Researcher: An arginine sits on a helix of this site, in a patch rich in lysines. The target is a DUF3788 domain-containing protein from Enterococcus devriesei, possibly just one domain, and the binder is an antibody Fv.

Target: MEWDQRFNEDQQPLDQEVSTFIANPLWEKLINSLQTTYQVEPKLAYSSCSMGNGYWKGWNLKFKKGGKSLCTVYPKAGYFTVLISLNSQELADAEVLLQFCDDYTKRLYQTVAASKLGKALSFEVTNEKILQDVLAFADLRAGMAKKKN

Starting design: VH: QVQLQQSGPGLVKPSQTLSLTCGISGDFIVGLDIFWNWLRQSPSRGLEWLGRTEVYDDVDNDYAVSMKSRITINPDTSRNQFSLQLNSVTPEDTAVYYCARRDGNGKDDDDDDKFVWGRGTLVTVSS VL: QSVLTQPPSASGTPGQRVTISCSGSSSIIDKDFLNWYQQVPGKPPKLLIYYADQRPSGVSDRFSGSKSGTSASLAISGLQSEDEADYYCEAEDDSLDTWVFGGGTKLTVL

Predicted complex (target, then binder):
Amino acid sequence: MEWDQRFNEDQQPLDQEVSTFIANPLWEKLINSLQTTYQVEPKLAYSSCSMGNGYWKGWNLKFKKGGKSLCTVYPKAGYFTVLISLNSQELADAEVLLQFCDDYTKRLYQTVAASKLGKALSFEVTNEKILQDVLAFADLRAGMAKKKN
Amino acid sequence: QVQLQQSGPGLVKPSQTLSLTCGISGDFIVGLDIFWNWLRQSPSRGLEWLGRTEVYDDVDNDYAVSMKSRITINPDTSRNQFSLQLNSVTPEDTAVYYCARRDGNGKDDDDDDKFVWGRGTLVTVSS
Amino acid sequence: QSVLTQPPSASGTPGQRVTISCSGSSSIIDKDFLNWYQQVPGKPPKLLIYYADQRPSGVSDRFSGSKSGTSASLAISGLQSEDEADYYCEAEDDSLDTWVFGGGTKLTVL
């Protein structure tokens, strides 16, 4: 059963129900890392978007720090994707970061065209290396939050 | 050079809906990390943030917890404006209402447009 | 009661240095987004300081900000009569998903 069919707009899932549906230990690692690093909890939002054959439709999980999006997670059956949007002022730092990233992440970045508004990266998180890249890009989004050092 | 033009009625009866509009000139409403806010100020409550909208790939709204049950903020990209609706008003909702633009990008953007407020609209809730 | 506490008033004479405090929990004060605003009567607030100590372009270097632990401060050096205004601190409170403003400080220039 697809995520948007299991939890319609009137049926906001509980935290445990999200974890059970995804059924993937990388999900718990993502959550724990974001909570530990930024002290943020996900906020659920519903999208009725029909683009990409409904790929974006359903409840998604938004992580924000200082009002800015760190990432948005889209649950799928047995896996999840993470959307990270970079504004145009972040692209130079992202390209420096990219040199330390997995080949999957380098190819993802290259295939997404930049616009005046920046880049939107949709990661399929299938292993630890991709998860670490997601966390690194989320850290870039946090920006001034890290500059206390 | 970003300017915000507020409009809407200055008098609203109790239990009705308060509606205000904020027009944007010198910028486009669509932008990552650009936040379009509504706030209010009264002698008894001081400054209060009510909520915001961010329009990029989708519309992303955040509302103050105290307001979530009564508030709606709607962007209108075709008119380059955003609106406030506050339902079921009482005299405690009497305030000067402000719209405001906050640029959440880094400090490399040092222009005047980083944080811009509208002039304010006094809204009185009275029978 | 505001989550951010400011003295209700402050005063100084022209040429003096005045500081205005903003107190809160360390979790709110140590957040990255502590701002200061000036409000002249009849006008909307104007941003003076962001990220605790950064000045936007166009703001006089007579204004400076700092923070430590449970407190933040706005300092105004070389006090001038046009500095007479209300001053507010602001931080984002993630637990309430809101901007949190201090109660404001009315500065009088004697």
């Amino acid at each position: 059963m697809e995520w948007d069919q299991r939890f319609n707009e009137d049926q906001q899932p509980l935290d445990q129900e999200v974890s059970t549906f995804i059924a993937n230990p990388l999900w718990e690692k993502l959550i724990n890392s974001l909570q530990t690093t930024y002290q943020v909890e996900p906020k659920l939002a519903y999208s009725s978007c029909s683009m990409g054959n409904g790929y974006w439709k359903g409840w998604n999980l938004k992580f924000k720090k200082g009002g800015k999006s760190l990432c948005t997670v889209y649950p799928k059956a047995g896996y999840f994707t993470v959307l990270i949007s970079l504004n145009s002022q972040e692209l130079a730092d992202a390209e420096v970061l990219l040199q330390f990233c997995d080949d999957y992440t380098k190819r993802l970045y290259q295939t997404v065209a930049a616009s005046k508004l920046g880049k939107a990266l949709s990661f399929e998180v299938t292993n630890e290396k991709i998860l670490q890249d997601v966390l690194a890009f989320a850290d870039l989004r946090a920006g001034m939050a890290k500059k206390k050092n | 050079q970003v300017q915000l033009q507020q409009s809407g009625p200055g008098l609203v009866k109790p239990s009705q809906t308060l509606s205000l509009t904020c027009g944007i000139s010198g910028d486009f409403i669509v932008g990552l990390d650009i936040f379009w806010n509504w706030l209010r100020q009264s002698p008894s409550r001081g400054l209060e943030w009510l909520g915001r909208t961010e329009v990029y790939d989708d519309v992303d709204n955040d509302y103050a917890v105290s307001m979530k049950s009564r508030i709606t903020i709607n962007p209108d990209t075709s008119r380059n404006q955003f609106s406030l609706q506050l339902n079921s008003v009482t005299p405690e909702d009497t305030a000067v209402y402000y719209c405001a633009r906050r640029d959440g990008n880094g400090k490399d953007d040092d222009d005047d447009d980083k944080f811009v407020w509208g002039r304010g609209t006094l809204v009185t809730v009275s029978s | 009661q505001s989550v951010l506490t400011q003295p209700p008033s402050a005063s100084g004479t022209p040429g003096q240095r005045v500081t205005i405090s903003c107190s809160g929990s360390s979790s709110i004060i140590d957040k990255d987004f502590l701002n200061w605003y000036q409000q002249v009567p009849g006008k909307p607030p104007k941003l003076l300081i962001y990220y605790a100590d950064q000045r936007p372009s166009g703001v006089s270097d007579r204004f400076s900000g700092s923070k430590s632990g449970t407190s933040a401060s706005l300092a105004i050096s070389g006090l001038q009569s046009e500095d007479e205004a209300d001053y507010y601190c602001e931080a984002e409170d993630d637990s309430l998903d809101t901007w949190v403003f201090g109660g404001g400080t009315k500065l009088t220039v004697l």

Modeller: Every structure and outcome here comes from prediction, with no assay behind it. H: and L: mark the heavy and light chains, each numbered sequentially; unprefixed residues are the target's.

Researcher: The first round is H:D60S/L:D30N. H:D60, in CDR-H2, rests against K62 and salt-bridges K64; L:D30, in CDR-L1, makes a backbone hydrogen bond with K148. Does binding go down?

Modeller: Yes, predicted binding falls sharply, so the start remains the running best. H:S60 only hydrogen-bonds K64, L:N30 has no stable contact, and the pose shifts. Removing two acids beside lysines probably costs electrostatic attraction.

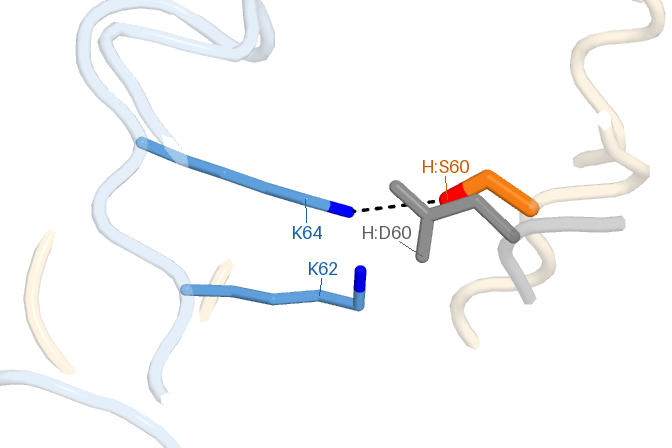
H:D60S near K62 and K64, with the old side chain gray, the new one orange and target residues blue. Each close-up shows one of several predicted models, with close polar atoms joined by dashes; the discussion ignores those that don't recur across predictions.

Researcher: Next is H:D60E/H:G104L/H:G106D/L:F33Y. The CDR-H3 glycines graze K68 and Q89 respectively, and L:F33 lies against G66. Is binding tightened or loosened?

Modeller: Tightened, by the look of the prediction; all four enter the running best. H:E60 keeps the aspartate's contacts, and H:L104 covers G67 and K68. H:D106 salt-bridges K68 and hydrogen-bonds the M144 backbone. L:Y33 spreads over K65, G66, M144 and A145 and hydrogen-bonds the A142 backbone. Fuller coverage may help, but no single swap can take credit.

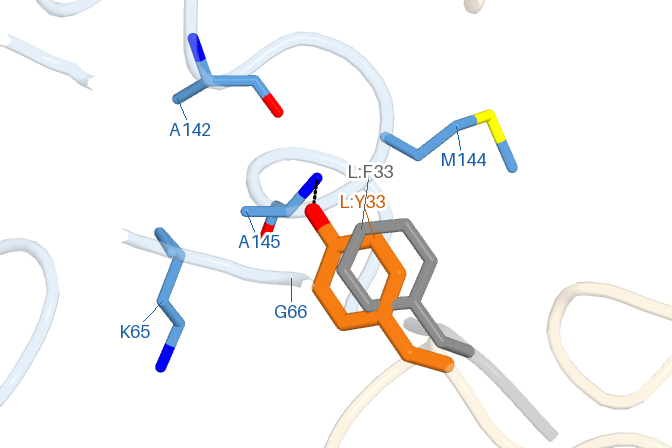
L:F33Y with K65, G66, A142, M144 and A145.

Researcher: With H:L104D/L:L96Q, is binding gained or reduced? H:L104 covers G67 and K68, while L:L96 skims K43.

Modeller: Reduced, in the model, so neither stays. H:D104 still touches K68, L:Q96 has no lasting partner, and the pose moves, breaking the H:D106 salt bridge. Perhaps neighbouring acids compete for one lysine.

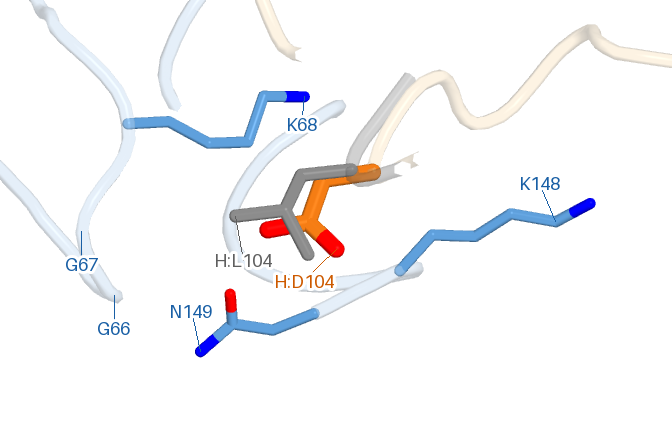
H:L104D with G66, G67, K68, K148 and N149.

Researcher: Now H:D33N/H:Y56D/L:Y51Q/L:D94A. H:D33, in CDR-H1, salt-bridges R141, hydrogen-bonds N87 and touches K68, close to the like-charged E90. H:Y56 meets L117, L:Y51 meets M144, and L:D94 bonds to K43 and K65. Is the effect on affinity positive, negative or null?

Modeller: Strongly negative, as computed, and the set is dropped. No reliable pose emerges. Losing two salt bridges and two aromatic contacts together is a plausible cause.

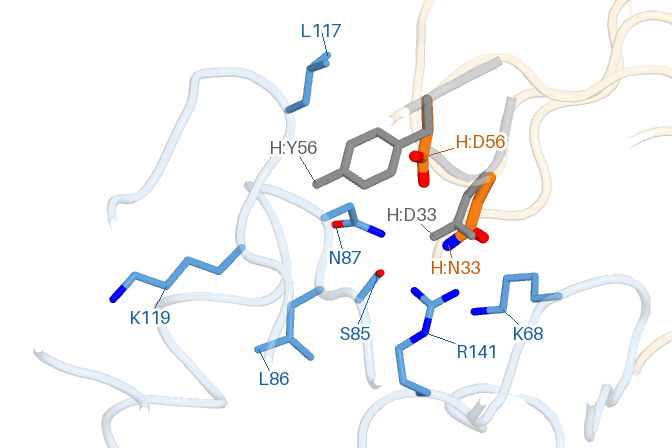
H:D33N and H:Y56D laid onto the earlier pose, near K68, N87, L117 and R141.

Researcher: In L:Y51N/L:S95R, the CDR-L2 tyrosine leans on M144, and the CDR-L3 serine's backbone hydrogen-bonds K43. Does binding drop?

Modeller: No, it is predicted to stay about level, and the running best stands. L:N51 lets go of M144, suggesting that contact is dispensable. L:R95 keeps the backbone bond, which needs no particular side chain.

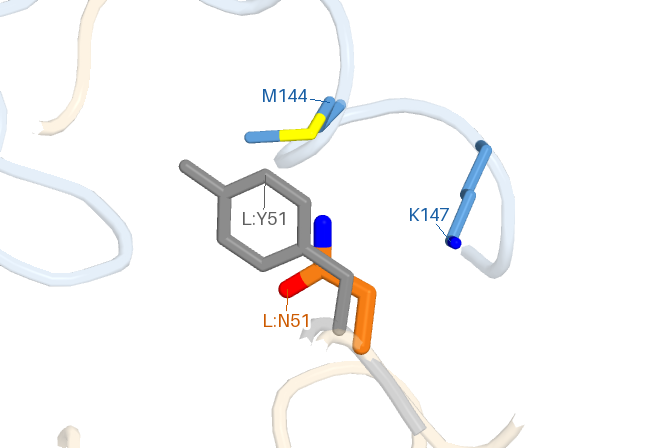
L:Y51N with M144 and K147.

Researcher: H:D33W/H:D106V replaces the acids paired with R141 and K68. Tighter or looser?

Modeller: Much looser, the model suggests, so both are discarded. It cannot place the binder with confidence. Neither hydrophobic side chain can balance a positive charge, and tryptophan may also crowd the site.

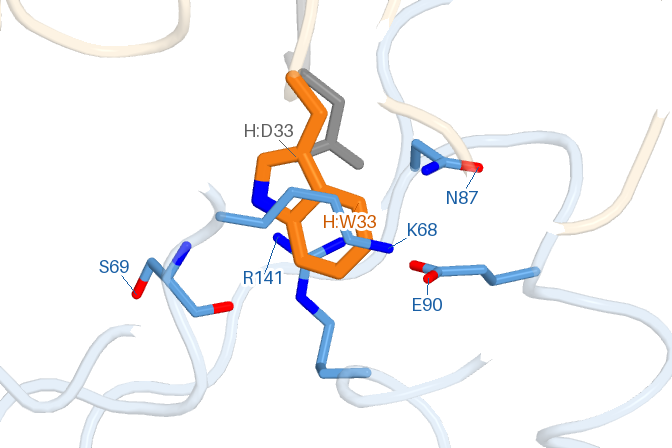
H:D33W laid onto the earlier pose, with K68, S69, N87, E90 and R141.

Researcher: H:D57L changes a CDR-H2 residue that only brushes A120. Is binding gained or reduced?

Modeller: Gained, in the prediction, and the swap joins the running best. H:L57 settles against L83. A nonpolar side chain probably suits that strand surface better than a charge that prefers water.

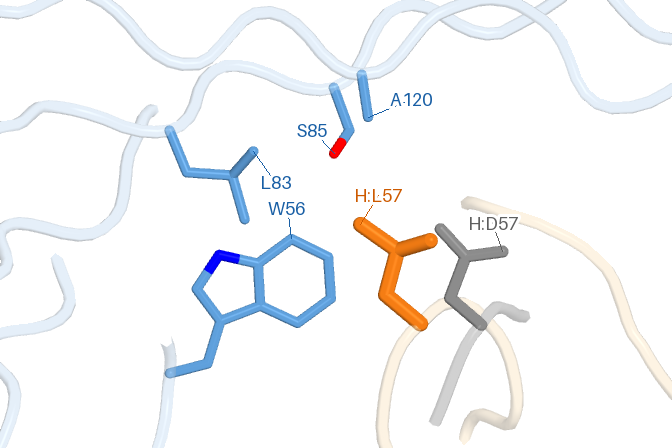
H:D57L with W56, L83, S85 and A120.

Researcher: What about H:D58E/L:E92Y? H:D58 hydrogen-bonds S47, and L:E92, in CDR-L3, hydrogen-bonds the G67 backbone. Positive, negative or null?

Modeller: The computed effect is positive, and both are carried forward. H:E58 keeps the S47 bond, L:Y92 lies across G66 and G67, and H:R52 also closes on G67. Glycines leave backbone exposed for a ring to cover, though either swap could be responsible.

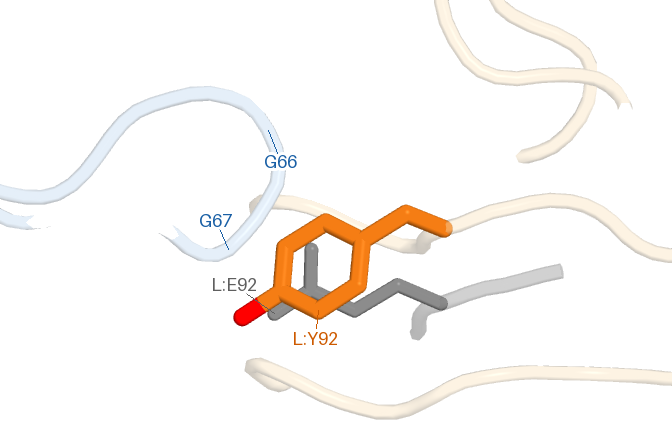
L:E92Y with G66 and G67.

Researcher: H:D106L/L:Y92A changes the acid holding K68 and M144, and that same ring over the glycines. Does binding decline?

Modeller: No, modelled binding is about level, so the running best is unchanged. H:L106 makes no steady contact and L:A92 reaches only G66. The contacts don't explain this tolerance, but neither old side chain seems essential.

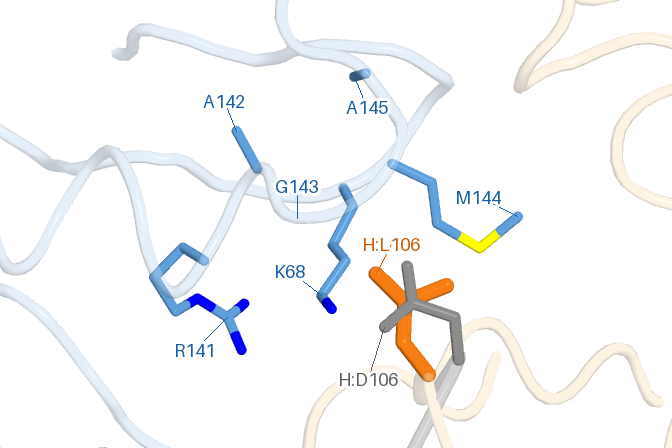
H:D106L with K68, R141 and the stretch from A142 to A145.

Researcher: H:V30T alters a CDR-H1 valine just within reach of L117. Tightened or loosened?

Modeller: Seemingly neither, by the prediction, and the valine stays. Threonine is similar in shape and just as marginal to L117, so little probably changes.

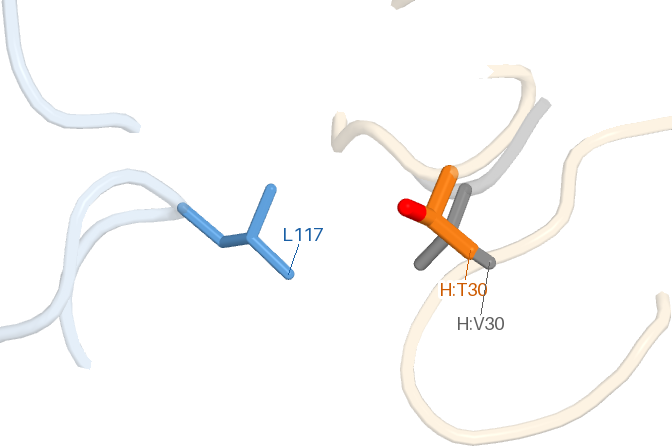
H:V30T with L117.

Researcher: Next comes H:R52F/H:E58A/H:D106Y/L:Y92R. H:R52 hydrogen-bonds the G67 backbone near the like-charged K64. The others hold S47, K68 and M144, and the glycine pair, respectively. Gained or reduced?

Modeller: Predicted binding is reduced, and none is kept. H:F52 merely grazes K64, H:A58 leaves S47, H:Y106 meets A145, and L:R92 retains only G66. Since H:106 and L:92 tolerate other swaps, I suspect the lost CDR-H2 hydrogen bonds or the new positive charge among lysines.

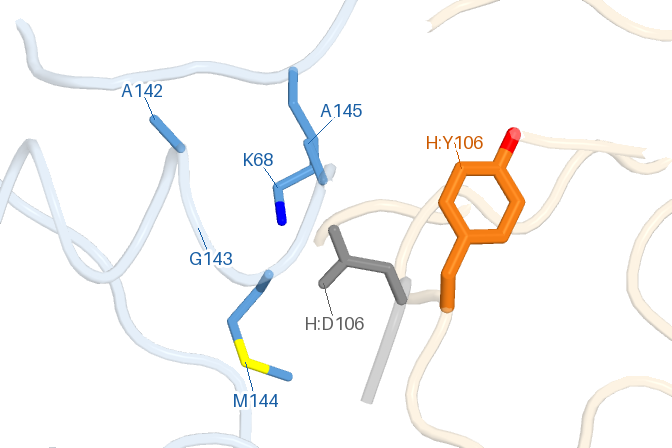
H:D106Y with K68 and the stretch from A142 to A145.

Researcher: In L:Y33N/L:D53Y, the tyrosine covers K65, G66 and A145, and the aspartate salt-bridges K148. Which way does affinity move?

Modeller: The computed effect is roughly null, leaving the running best in place. L:N33 touches only G66, and L:Y53 finds no partner. The lost contacts apparently contribute little.

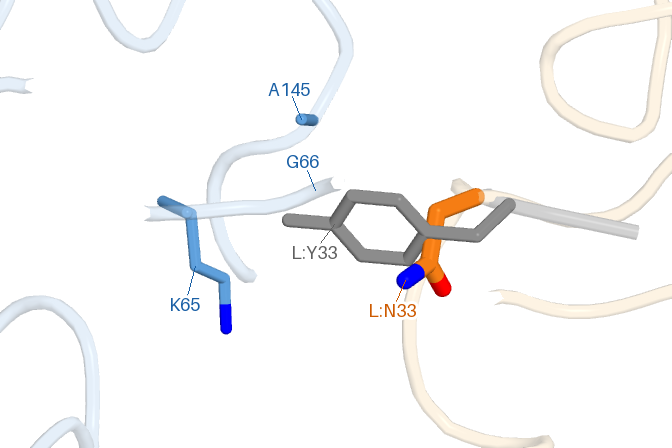
L:Y33N with K65, G66 and A145.

Researcher: H:E60D/H:L104G/H:D106G/L:Y33F reverses the second round. H:E60 now rests on K62, the CDR-H3 pair spans G67, K68, G143 and M144, and L:Y33 is as just described. Does binding go down?

Modeller: No, it holds about level in the model, and the reversal isn't adopted. The glycines give up most contact, while H:D60 salt-bridges K64, H:D33 gains a bridge to K68, and L:F33 still covers K65 and G66. Those bridges, or the swaps kept since, may compensate.

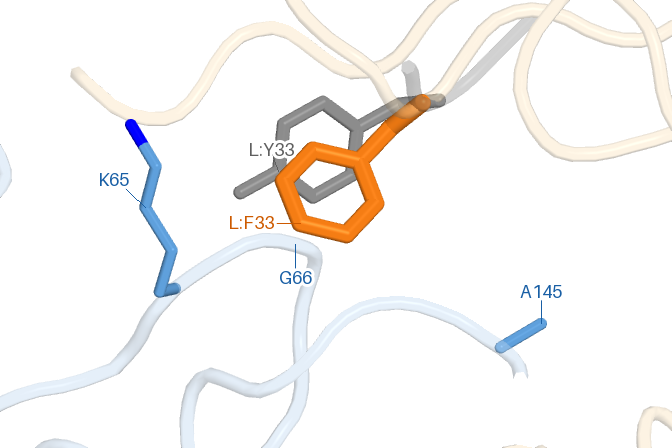
L:Y33F with K65, G66 and A145.

Researcher: H:D108L changes a CDR-H3 acid that skims Q89. Tighter or looser?

Modeller: Neither, by the look of the prediction, so the aspartate remains. H:L108 has no persistent contact and probably finds no surface to bury against.

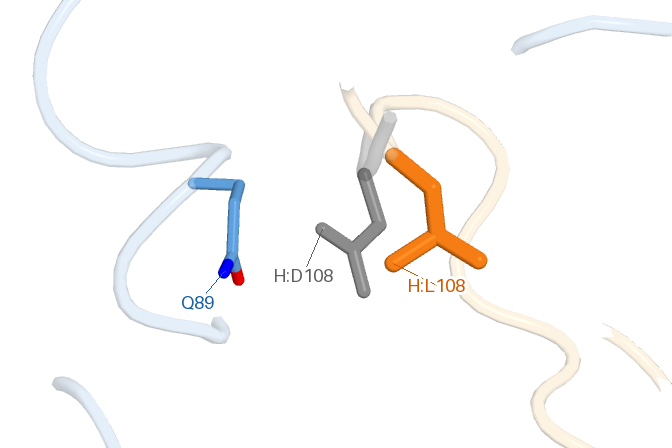
H:D108L with Q89.

Researcher: Now H:D33S/H:E58T/L:D30G/L:D32E. H:D33 holds R141 and N87, and H:E58 holds S47. L:D30 brushes K65, and L:D32 brushes M144, A145, K147 and K148. Is binding gained or reduced?

Modeller: Greatly reduced, as modelled, and the set is dropped. H:S33 hydrogen-bonds R141 but loses the salt bridge and the N87 bond. H:T58 moves to S50, L:G30 is out of contact, and L:E32 grazes K147. The lost charge at H:33 is a suspect, though not isolated here.

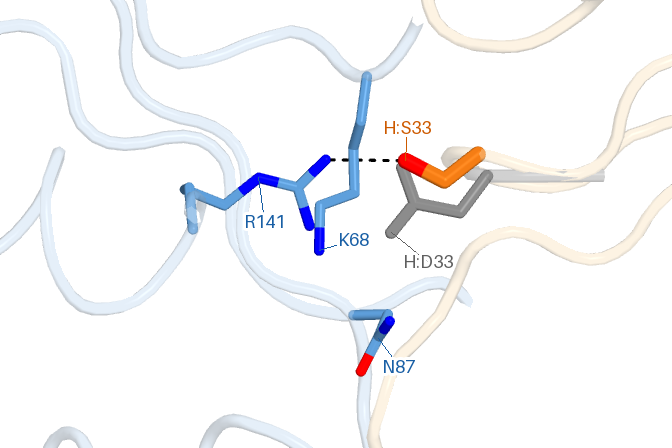
H:D33S with K68, N87 and R141.

Researcher: H:D33Y alone replaces that partner of R141, N87 and K68. Positive, negative or null?

Modeller: Strongly negative in the prediction, so the aspartate stays. H:Y33 lies against S69, S85 and R141, hydrogen-bonding R141 and the S85 backbone, while H:Y56, H:L104 and H:N105 lose contacts. These neutral contacts apparently cannot replace a compact acid, which fits the losses in rounds containing asparagine, tryptophan or serine here.

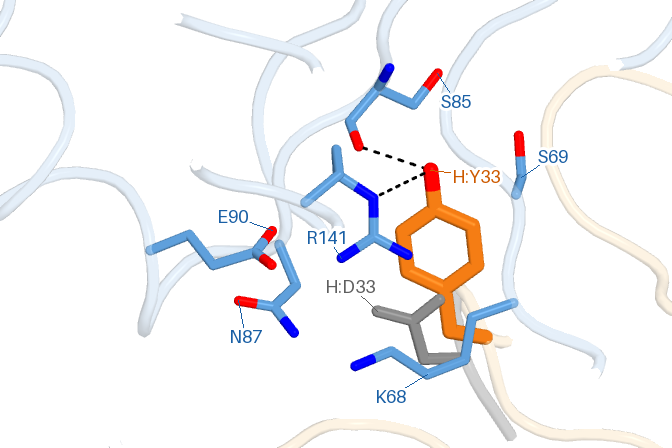
H:D33Y with K68, S69, S85, N87, E90 and R141.

Researcher: Which design is best overall?

Modeller: The one from round eight, carrying H:D57L/H:D58E/H:D60E/H:G104L/H:G106D/L:F33Y/L:E92Y. It is predicted to bind far better than the start, with a confidently modelled interface.

Final design: VH: QVQLQQSGPGLVKPSQTLSLTCGISGDFIVGLDIFWNWLRQSPSRGLEWLGRTEVYLEVENDYAVSMKSRITINPDTSRNQFSLQLNSVTPEDTAVYYCARRDLNDKDDDDDDKFVWGRGTLVTVSS VL: QSVLTQPPSASGTPGQRVTISCSGSSSIIDKDYLNWYQQVPGKPPKLLIYYADQRPSGVSDRFSGSKSGTSASLAISGLQSEDEADYYCEAYDDSLDTWVFGGGTKLTVL

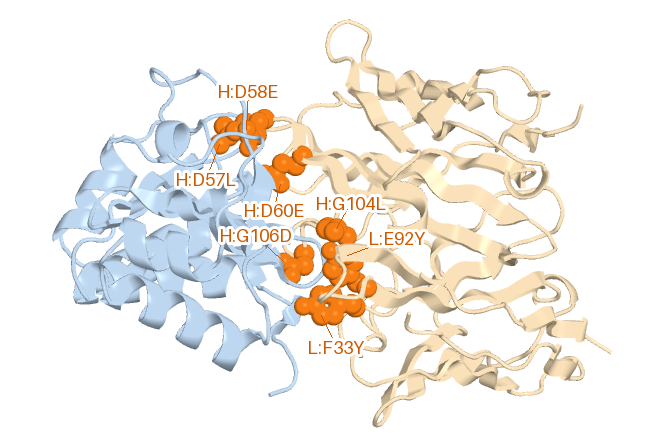
The whole final complex, with the target pale blue, the binder pale orange and side chains that differ from the start as orange spheres.

Researcher: So what does this target want from a binder?

Modeller: Above all, the predictions favor aspartate at H:33, paired with R141 and hydrogen-bonded to N87. They also favor leucine at H:57, although its L83 contact is not evident in the final model. Less certainly, they favor an acid at H:60 near K62 and K64, hydrogen bonds from H:R52 and H:E58, and acids at L:94 and L:97 facing K65 and K43. Tyrosines at L:33 and L:92 suit the G66 loop, but they and H:D106 appear replaceable, and marginal positions such as H:30 and H:108 offer little.

The predictions argue against neutral or bulky residues at H:33 and, more tentatively, against an acid at H:104 or stripping several acids from this lysine-rich site.